The target is a CpXC domain-containing protein from Actinomycetes, and the sequence used may cover only one domain of it. The binder is a nanobody (VHH) of 116 residues. In the starting design it has no well-defined position on the target. Nothing here was tested in the laboratory: all structures and all effects on binding come from a model.

Target sequence: MTEFGCARCSGEDALTALAFCTTRLNKTHRLVERSHFSISLRRCPECGQSFAAIFTEFVDTSGGEDAQYFDFVPLTTAEVSTLAAQGARIDLAELGALGSVRRRLSSSWPTGGEKEIAWRTDSLSVREGH

Starting nanobody: EVQLVESGGGLVQAGGSLGLSCSASGLRFRSHIMGWYRQAPGKQREFVARIRSPSNIKYADTVKGRFTISRDNAKNTVYLQMNSLKPEDTAVYYCSSENVFDLNYWGQGTLVTVSS

Modelled complex:
Amino acid sequence: MTEFGCARCSGEDALTALAFCTTRLNKTHRLVERSHFSISLRRCPECGQSFAAIFTEFVDTSGGEDAQYFDFVPLTTAEVSTLAAQGARIDLAELGALGSVRRRLSSSWPTGGEKEIAWRTDSLSVREGH
Amino acid sequence: EVQLVESGGGLVQAGGSLGLSCSASGLRFRSHIMGWYRQAPGKQREFVARIRSPSNIKYADTVKGRFTISRDNAKNTVYLQMNSLKPEDTAVYYCSSENVFDLNYWGQGTLVTVSS
């Protein structure tokens, strides 16, 4: 299995990796930019690793605890090309499948739950927020 | 530009009350946990209170029962009502915010002095 990234963008400590990825990755493409949903492609300036950065928010009209999810899915060069070519018509099911078969950096904050920052290998379902 | 601006600090006698407010701009206010920290001279900044929603609030043990945090999402403002103030509550009080991106923002602080 080909490993992704370097010690900075992809190190074992998810909190440290998130702080780096949130502030230091160069945004190379803006595929979707909506109020509750965004997808961008970003690239590590240290090692060149690309990621899909996915933000989804679901408004909680009853309790005011909007669910928020922010994921960095590492991408191969071929996958970057495929997603960039799709642009705003990006296939969300395909993106979710990529995030489900590899380690991704996740910051999740469900309604009624605690914020969790972790490397995850479980299923990713990419859906538009509201 | 995100800005957090505290107001309401001042001098108050022990046993008194004081209300602080913090106005936020440049952010999606409802998507942030809002909070208050304080720093007394020569001490580290310490947690006071945080609020995600009216049903999701946390207080430091030292202020429970005396302080109340609330927020008004329509006004992009978070409040700290401080009752039964003690000289030990003397500090600079800082407004804070936190989001899913783990980006933390801080205000410049407002001084609260509680005299005997």

Residues are numbered sequentially along each chain, not by an antibody convention. Mutations are always in the nanobody, and each mutant is built from, and compared with, the running best.

## Mutant 1

S31->N/V100->I is predicted to be beneficial. The nanobody now takes up a defined pose. In CDR1, N31 hydrogen-bonds to target D66 and rests against Q68. In CDR3, I100 lies against target Q68, Y69, F70, S107 and W109, and its backbone hydrogen-bonds to S107. Asparagine reaches farther than serine, and isoleucine offers a partly aromatic surface more hydrocarbon than valine does. Either could account for the gain. Both are kept, and this mutant becomes the running best.

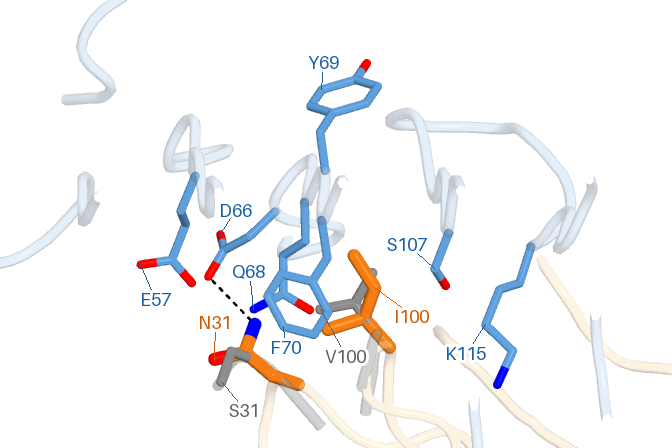
V100->I and S31->N near target D66, Q68, Y69, F70 and S107, with old side chains in gray, new ones in orange and target residues in blue. Only one of the repeated predictions is pictured each time, with dashes for its possible hydrogen bonds; only those that persist from model to model count as bonds in the text.

## Mutant 2

R52->W/F101->I is expected to hurt badly, and the defined pose is lost. In the running best, R52 of CDR2 lies against target E65 and W109, forms a salt bridge with E65, and hydrogen-bonds to the backbone of D66, P110 and G113. Tryptophan has neither the charge nor the array of donors to reproduce this. In CDR3, F101 contacts target T22, F55 and F70, a patch that the smaller isoleucine may cover less well. Neither mutation is retained.

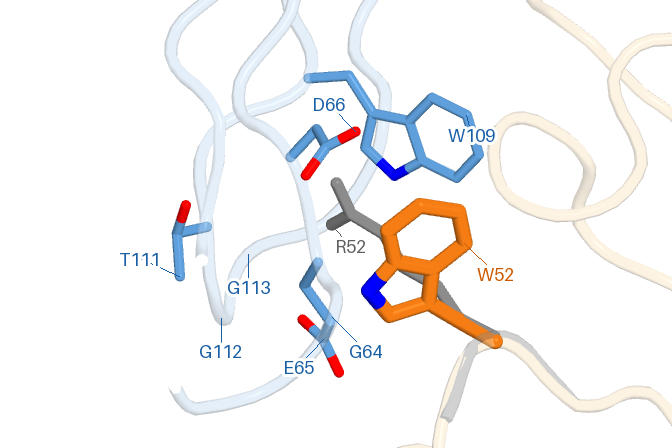
R52->W overlaid on the pose of the running best, among target E65, D66, W109 and G113.

## Mutant 3

With R30->N/R52->H/I100->Y, the nanobody is much less likely to bind, by the model. No reliable placement remains. Asparagine cannot preserve the salt bridge from R30 in CDR1 to target D66, and histidine is shorter than R52 and mostly uncharged. Tyrosine may also be too large for the space I100 occupies beside target Q68 and W109. The share of each is unknown, and all are dropped.

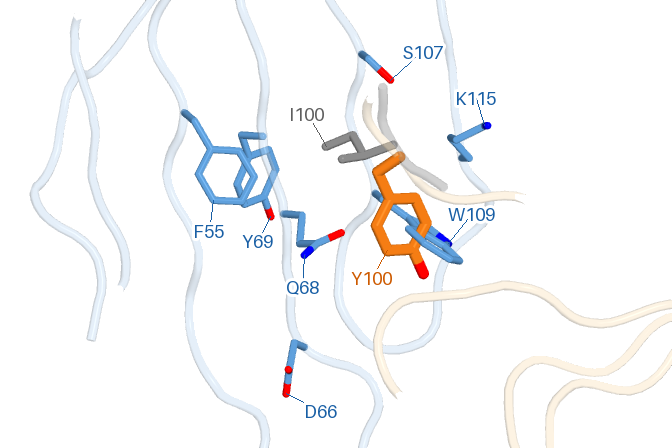
I100->Y superimposed on the earlier pose, with target Q68, Y69, S107 and W109.

## Mutant 4

K58->A/E98->W is predicted to be strongly deleterious. The model can no longer position the nanobody with any certainty. K58 in CDR2 only grazes target E114, whereas E98 in CDR3 forms a salt bridge with target K115. Replacing that acid with a bulky neutral ring is the more obvious explanation, although K58 could contribute longer-range attraction to the acidic target loops. The running best is unchanged.

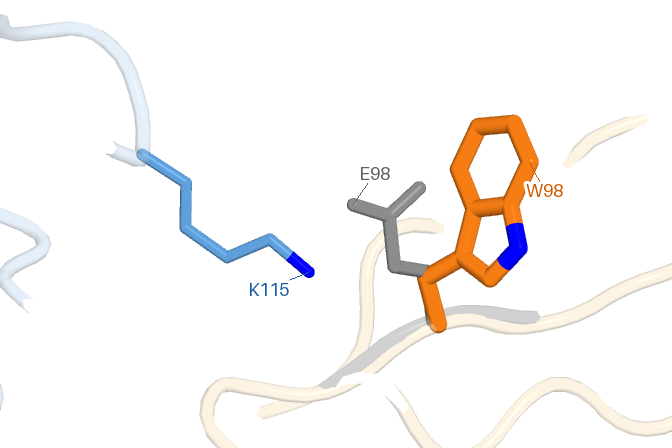
E98->W shown with target K115.

## Mutant 5

R30->A/K58->T is expected to reduce affinity sharply, again leaving no settled pose. Alanine removes the R30 salt bridge to target D66, and threonine replaces the lysine near target E114. Both take positive charge away from a nanobody facing acidic residues, which plausibly explains the result. The pair is discarded.

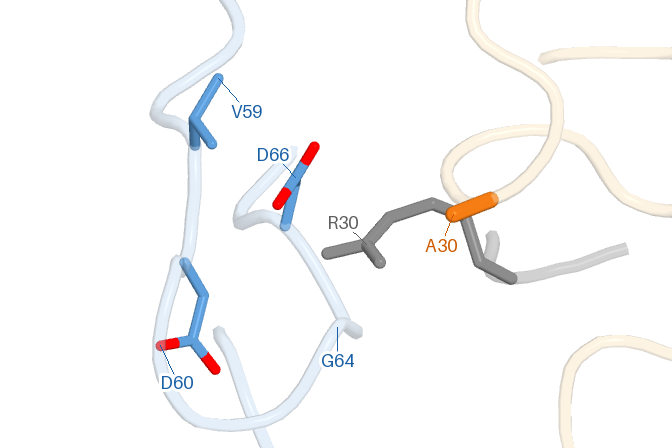
R30->A beside target V59, D60, G64 and D66.

## Mutant 6

The model expects R30->L/S53->P/F101->W to hurt severely. The placement becomes uncertain. Leucine cannot pair with target D66 as R30 does. Proline lacks the hydrogen-bond donors of S53, which bonds to and rests against target E65, and it may distort CDR2. Tryptophan keeps position 101 aromatic but needs more room beside target T22, F55 and F70. These effects cannot be separated, and none of the mutations is kept.

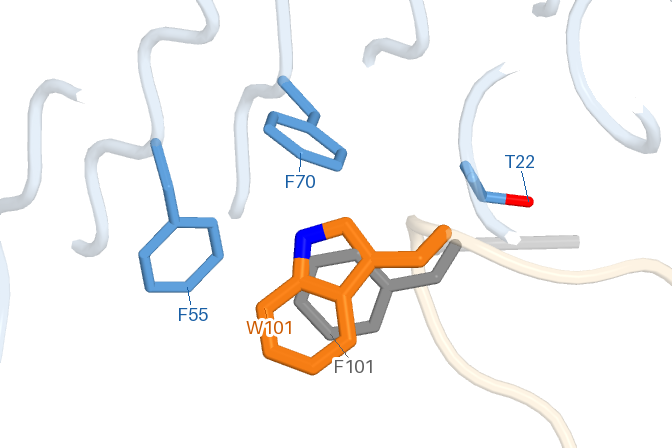
F101->W with target T22, F55 and F70.

## Mutant 7

R28->G/N31->T/L103->I makes binding far less likely, by the model, and no dependable pose survives. Glycine deletes the salt bridge between R28 in CDR1 and target E57. Threonine may be too short to maintain the N31 hydrogen bond to target D66. L103 in CDR3 only brushes target T22 and T23, so the CDR1 changes are the likelier cause. The running best stands.

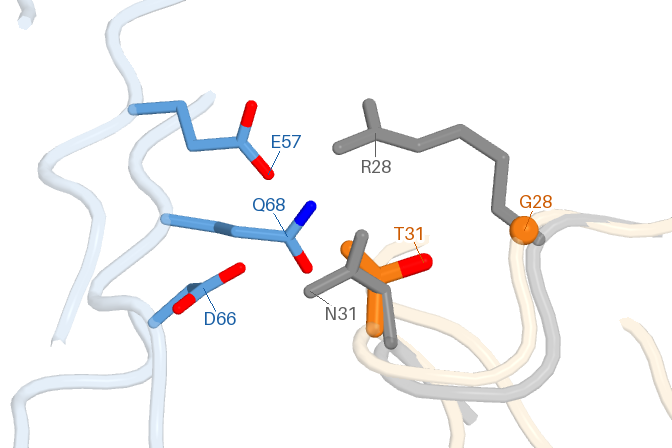
N31->T and R28->G near target E57, D66 and Q68.

## Mutant 8

D102->G is expected to enhance affinity greatly. In the running best, D102 of CDR3 lies against the hydrophobic target residue I117. The glycine instead sits lightly beside L15, L18 and A19 on a target helix. A carboxylate is costly to shield from water in nonpolar surroundings, so removing it probably relieves a penalty, and glycine may also let the loop settle more easily.

Other contacts shift too. Nanobody R52 gains a hydrogen bond to the backbone of target W109, L103 closes onto T22, and I100 exchanges Y69 and F70 for S108. As the only mutation, D102->G can be credited with the gain, and it joins the running best.

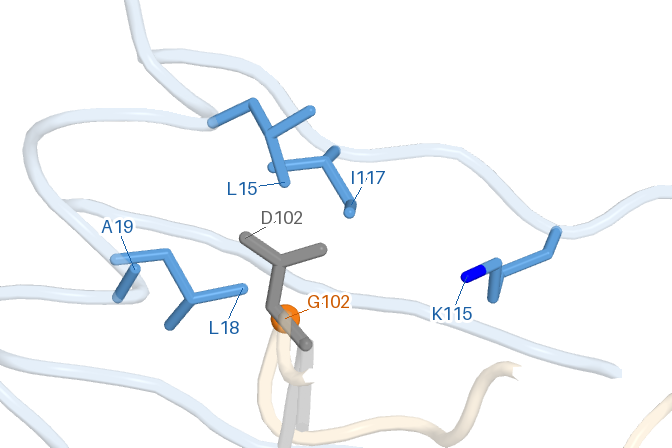
D102->G among target L15, L18, A19, K115 and I117.

## Mutant 9

I33->E/S55->R/E98->D is expected to help. E33 in CDR1 lies against target W109, as the isoleucine did. R55 in CDR2 makes only glancing contact with target G63 and E65, where serine had skimmed E65. The shorter D98 preserves the salt bridge to target K115 but no longer rests against that residue. The contacts offer no clear explanation, though a better charge match with the acidic loop around E65 is possible. All three mutations pass into the running best.

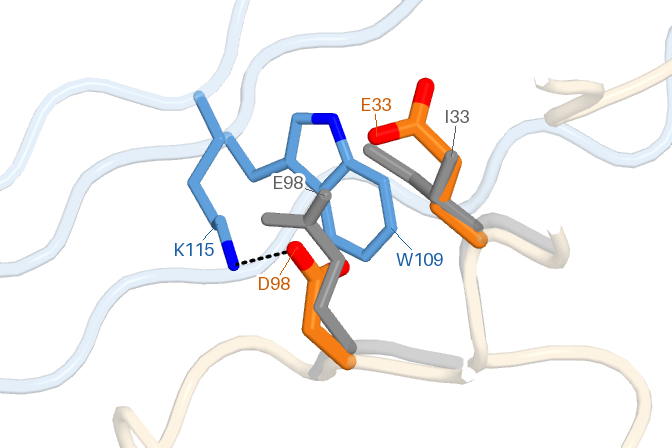
E98->D and I33->E with target W109 and K115.

## Mutant 10

A large loss of affinity is predicted for R52->T/R55->K/N56->K. The nanobody no longer finds a consistent position. R55 and N56 are peripheral, with faint contacts around target G63, E65 and G113. The more probable cause is threonine at 52, which is too short to replace arginine's salt bridge and backbone hydrogen bonds. The added lysines do not compensate, and the mutant is set aside.

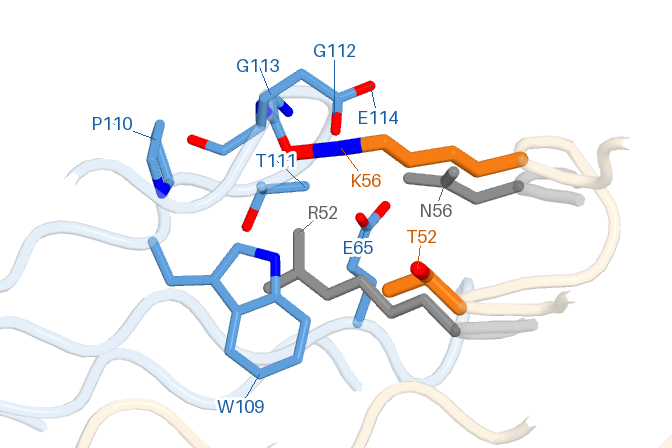
R52->T and N56->K beside target E65 and the stretch from W109 to E114.

## Mutant 11

N31->S/F101->R/N104->D is predicted to be deleterious. The pose persists, but S31 hydrogen-bonds to target Q68 in place of the bond N31 made to D66. R101 keeps the backbone hydrogen bond to target T22 and contacts T22 and F70, yet it loses F55 and brings a positive charge close to target R42. Position 104 makes no lasting contact in either form. The lost aromatic contact and likely repulsion may outweigh a new contact between nanobody L103 and target T23. Nothing is carried forward.

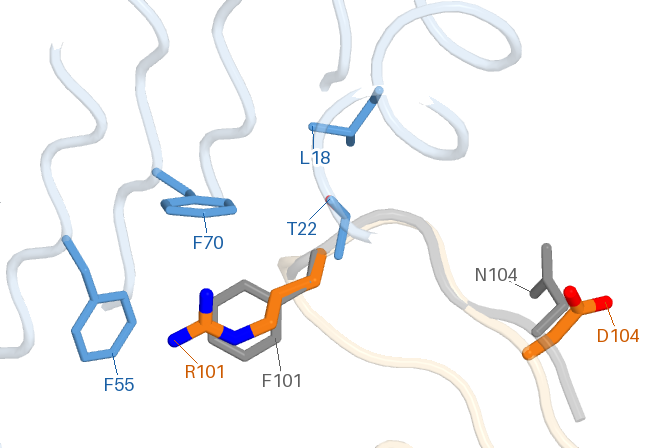
F101->R and N104->D with target L18, T22, F55 and F70.

## Mutant 12

D98->E/N99->E is expected to reduce affinity. E98 still forms the salt bridge to target K115, E99 retains the backbone hydrogen bond to it, and nanobody L103 gains contacts with target A19 and T23. The contacts therefore do not explain the decline, although extra negative charge may be unwelcome on this acid-rich surface. D98 and N99 stay.

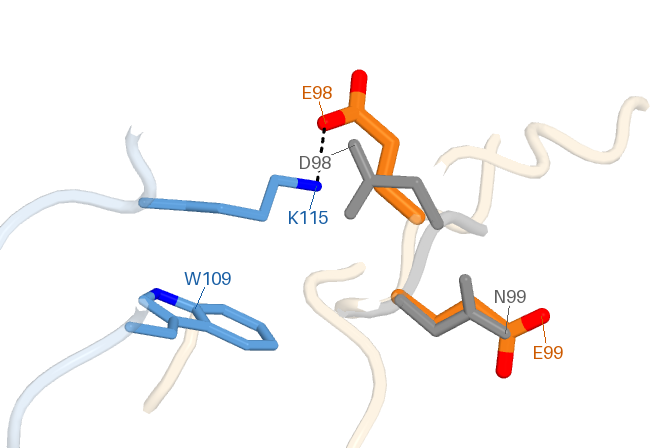
D98->E and N99->E near target W109 and K115.

## Mutant 13

By the model, R52->I/I100->G/L103->R is far less likely to bind. Its position on the target is unresolved. Isoleucine cannot make the polar bonds of R52. Glycine empties the space I100 fills against target Q68, S107, S108 and W109, and arginine puts a charge where L103 meets target T22. Any of these could contribute, and all are rejected.

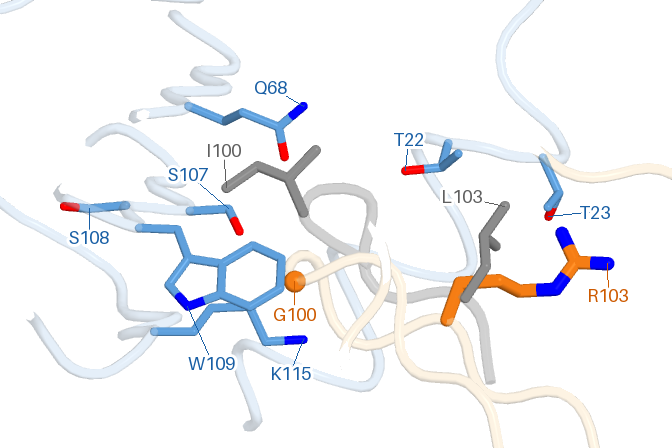
I100->G and L103->R laid onto the pose of the running best, with target T22, T23, Q68, S107 and W109.

## Mutant 14

F101->M/G102->F is expected to hurt substantially, although the nanobody stays in place. M101 contacts target T22 and F70 but lacks the F55 contact and the backbone hydrogen bond to T22. F102 presses against target L15, K115 and I117. Meanwhile, nanobody N99 loses its backbone hydrogen bond to K115, and L103 leaves T22. This suggests that a large side chain at 102, even a hydrophobic one, displaces CDR3, though M101 may share the blame. F101 and G102 are retained.

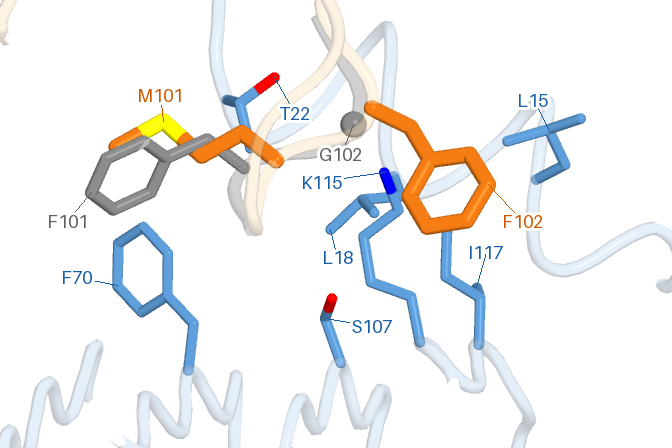
F101->M and G102->F among target L15, T22, F70, K115 and I117.

## Mutant 15

R52->Y/S53->R/R55->S is predicted to be deleterious. The pose holds, and Y52 still lies against target W109, but the salt bridge and backbone hydrogen bonds of R52 are gone. R53 rests against target E65 and hydrogen-bonds to the backbone of G64 and D66, perhaps partly standing in for the lost arginine. S55 makes no persistent contact.

Elsewhere, nanobody E33 trades its W109 contact for a salt bridge with target K115, I100 regains Y69, and N99 loses its backbone bond to K115. The rearranged contacts apparently fall short of the original network, and the mutations are not adopted.

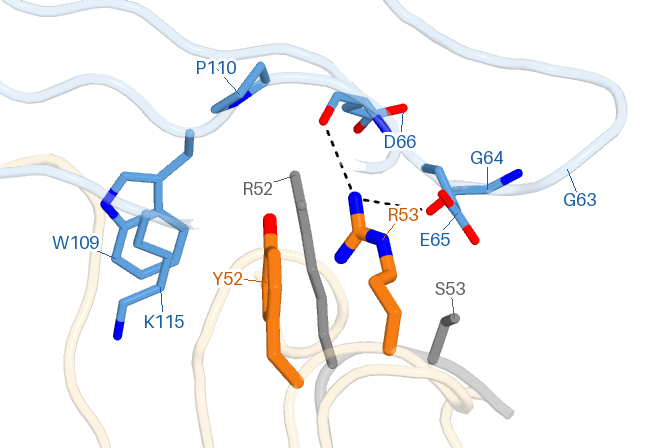
R52->Y and S53->R near target G64, E65, D66, W109 and P110.

## The final design

Mutant 9 is the best design overall. It carries S31->N/I33->E/S55->R/E98->D/V100->I/D102->G, has a confidently modelled interface, and is predicted to bind far better than the starting design.

Final nanobody: EVQLVESGGGLVQAGGSLGLSCSASGLRFRNHEMGWYRQAPGKQREFVARIRSPRNIKYADTVKGRFTISRDNAKNTVYLQMNSLKPEDTAVYYCSSDNIFGLNYWGQGTLVTVSS

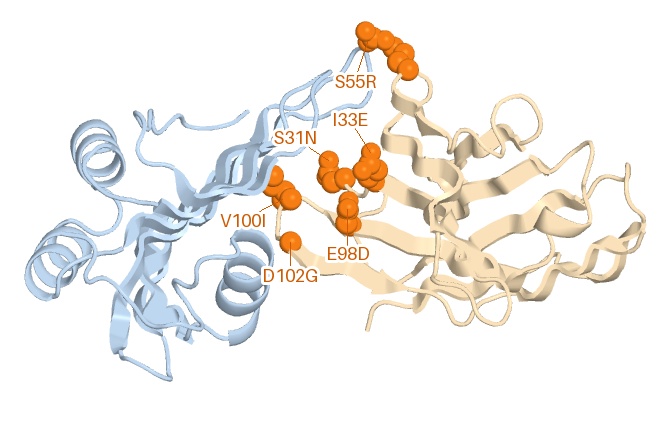
The whole final complex, with the target in pale blue, the nanobody in pale orange and side chains that differ from the start as orange spheres.

## What the target wants

The predictions favor positive charge in CDR1 and CDR2 facing the target's acids: R28 with E57, R30 with D66, R50 with E114 and R52 with E65. R52 also bonds to the backbone of the target loops on either side, and every mutant replacing it fares worse, though it is never changed alone. Small polar side chains support this network, with N31 bonding to target D66 and S53 to E65. Nanobody E33 rests against target W109.

In CDR3, the predictions favor an acid at 98 for target K115, with N99 bonding to the same residue through its backbone. They also favor a branched aliphatic residue at 100 between target Q68 and W109, phenylalanine at 101 against F55 and F70, and leucine at 103 against T22. The best-isolated preference is glycine over aspartate at 102, beside the target helix.

By the model, a design should avoid an acid and probably bulk at 102, positive charge at 101 near target R42, and removal of the arginines that meet the acidic surface. Apart from the gain at 102, these preferences are inferred from contacts and from mutations made in combination.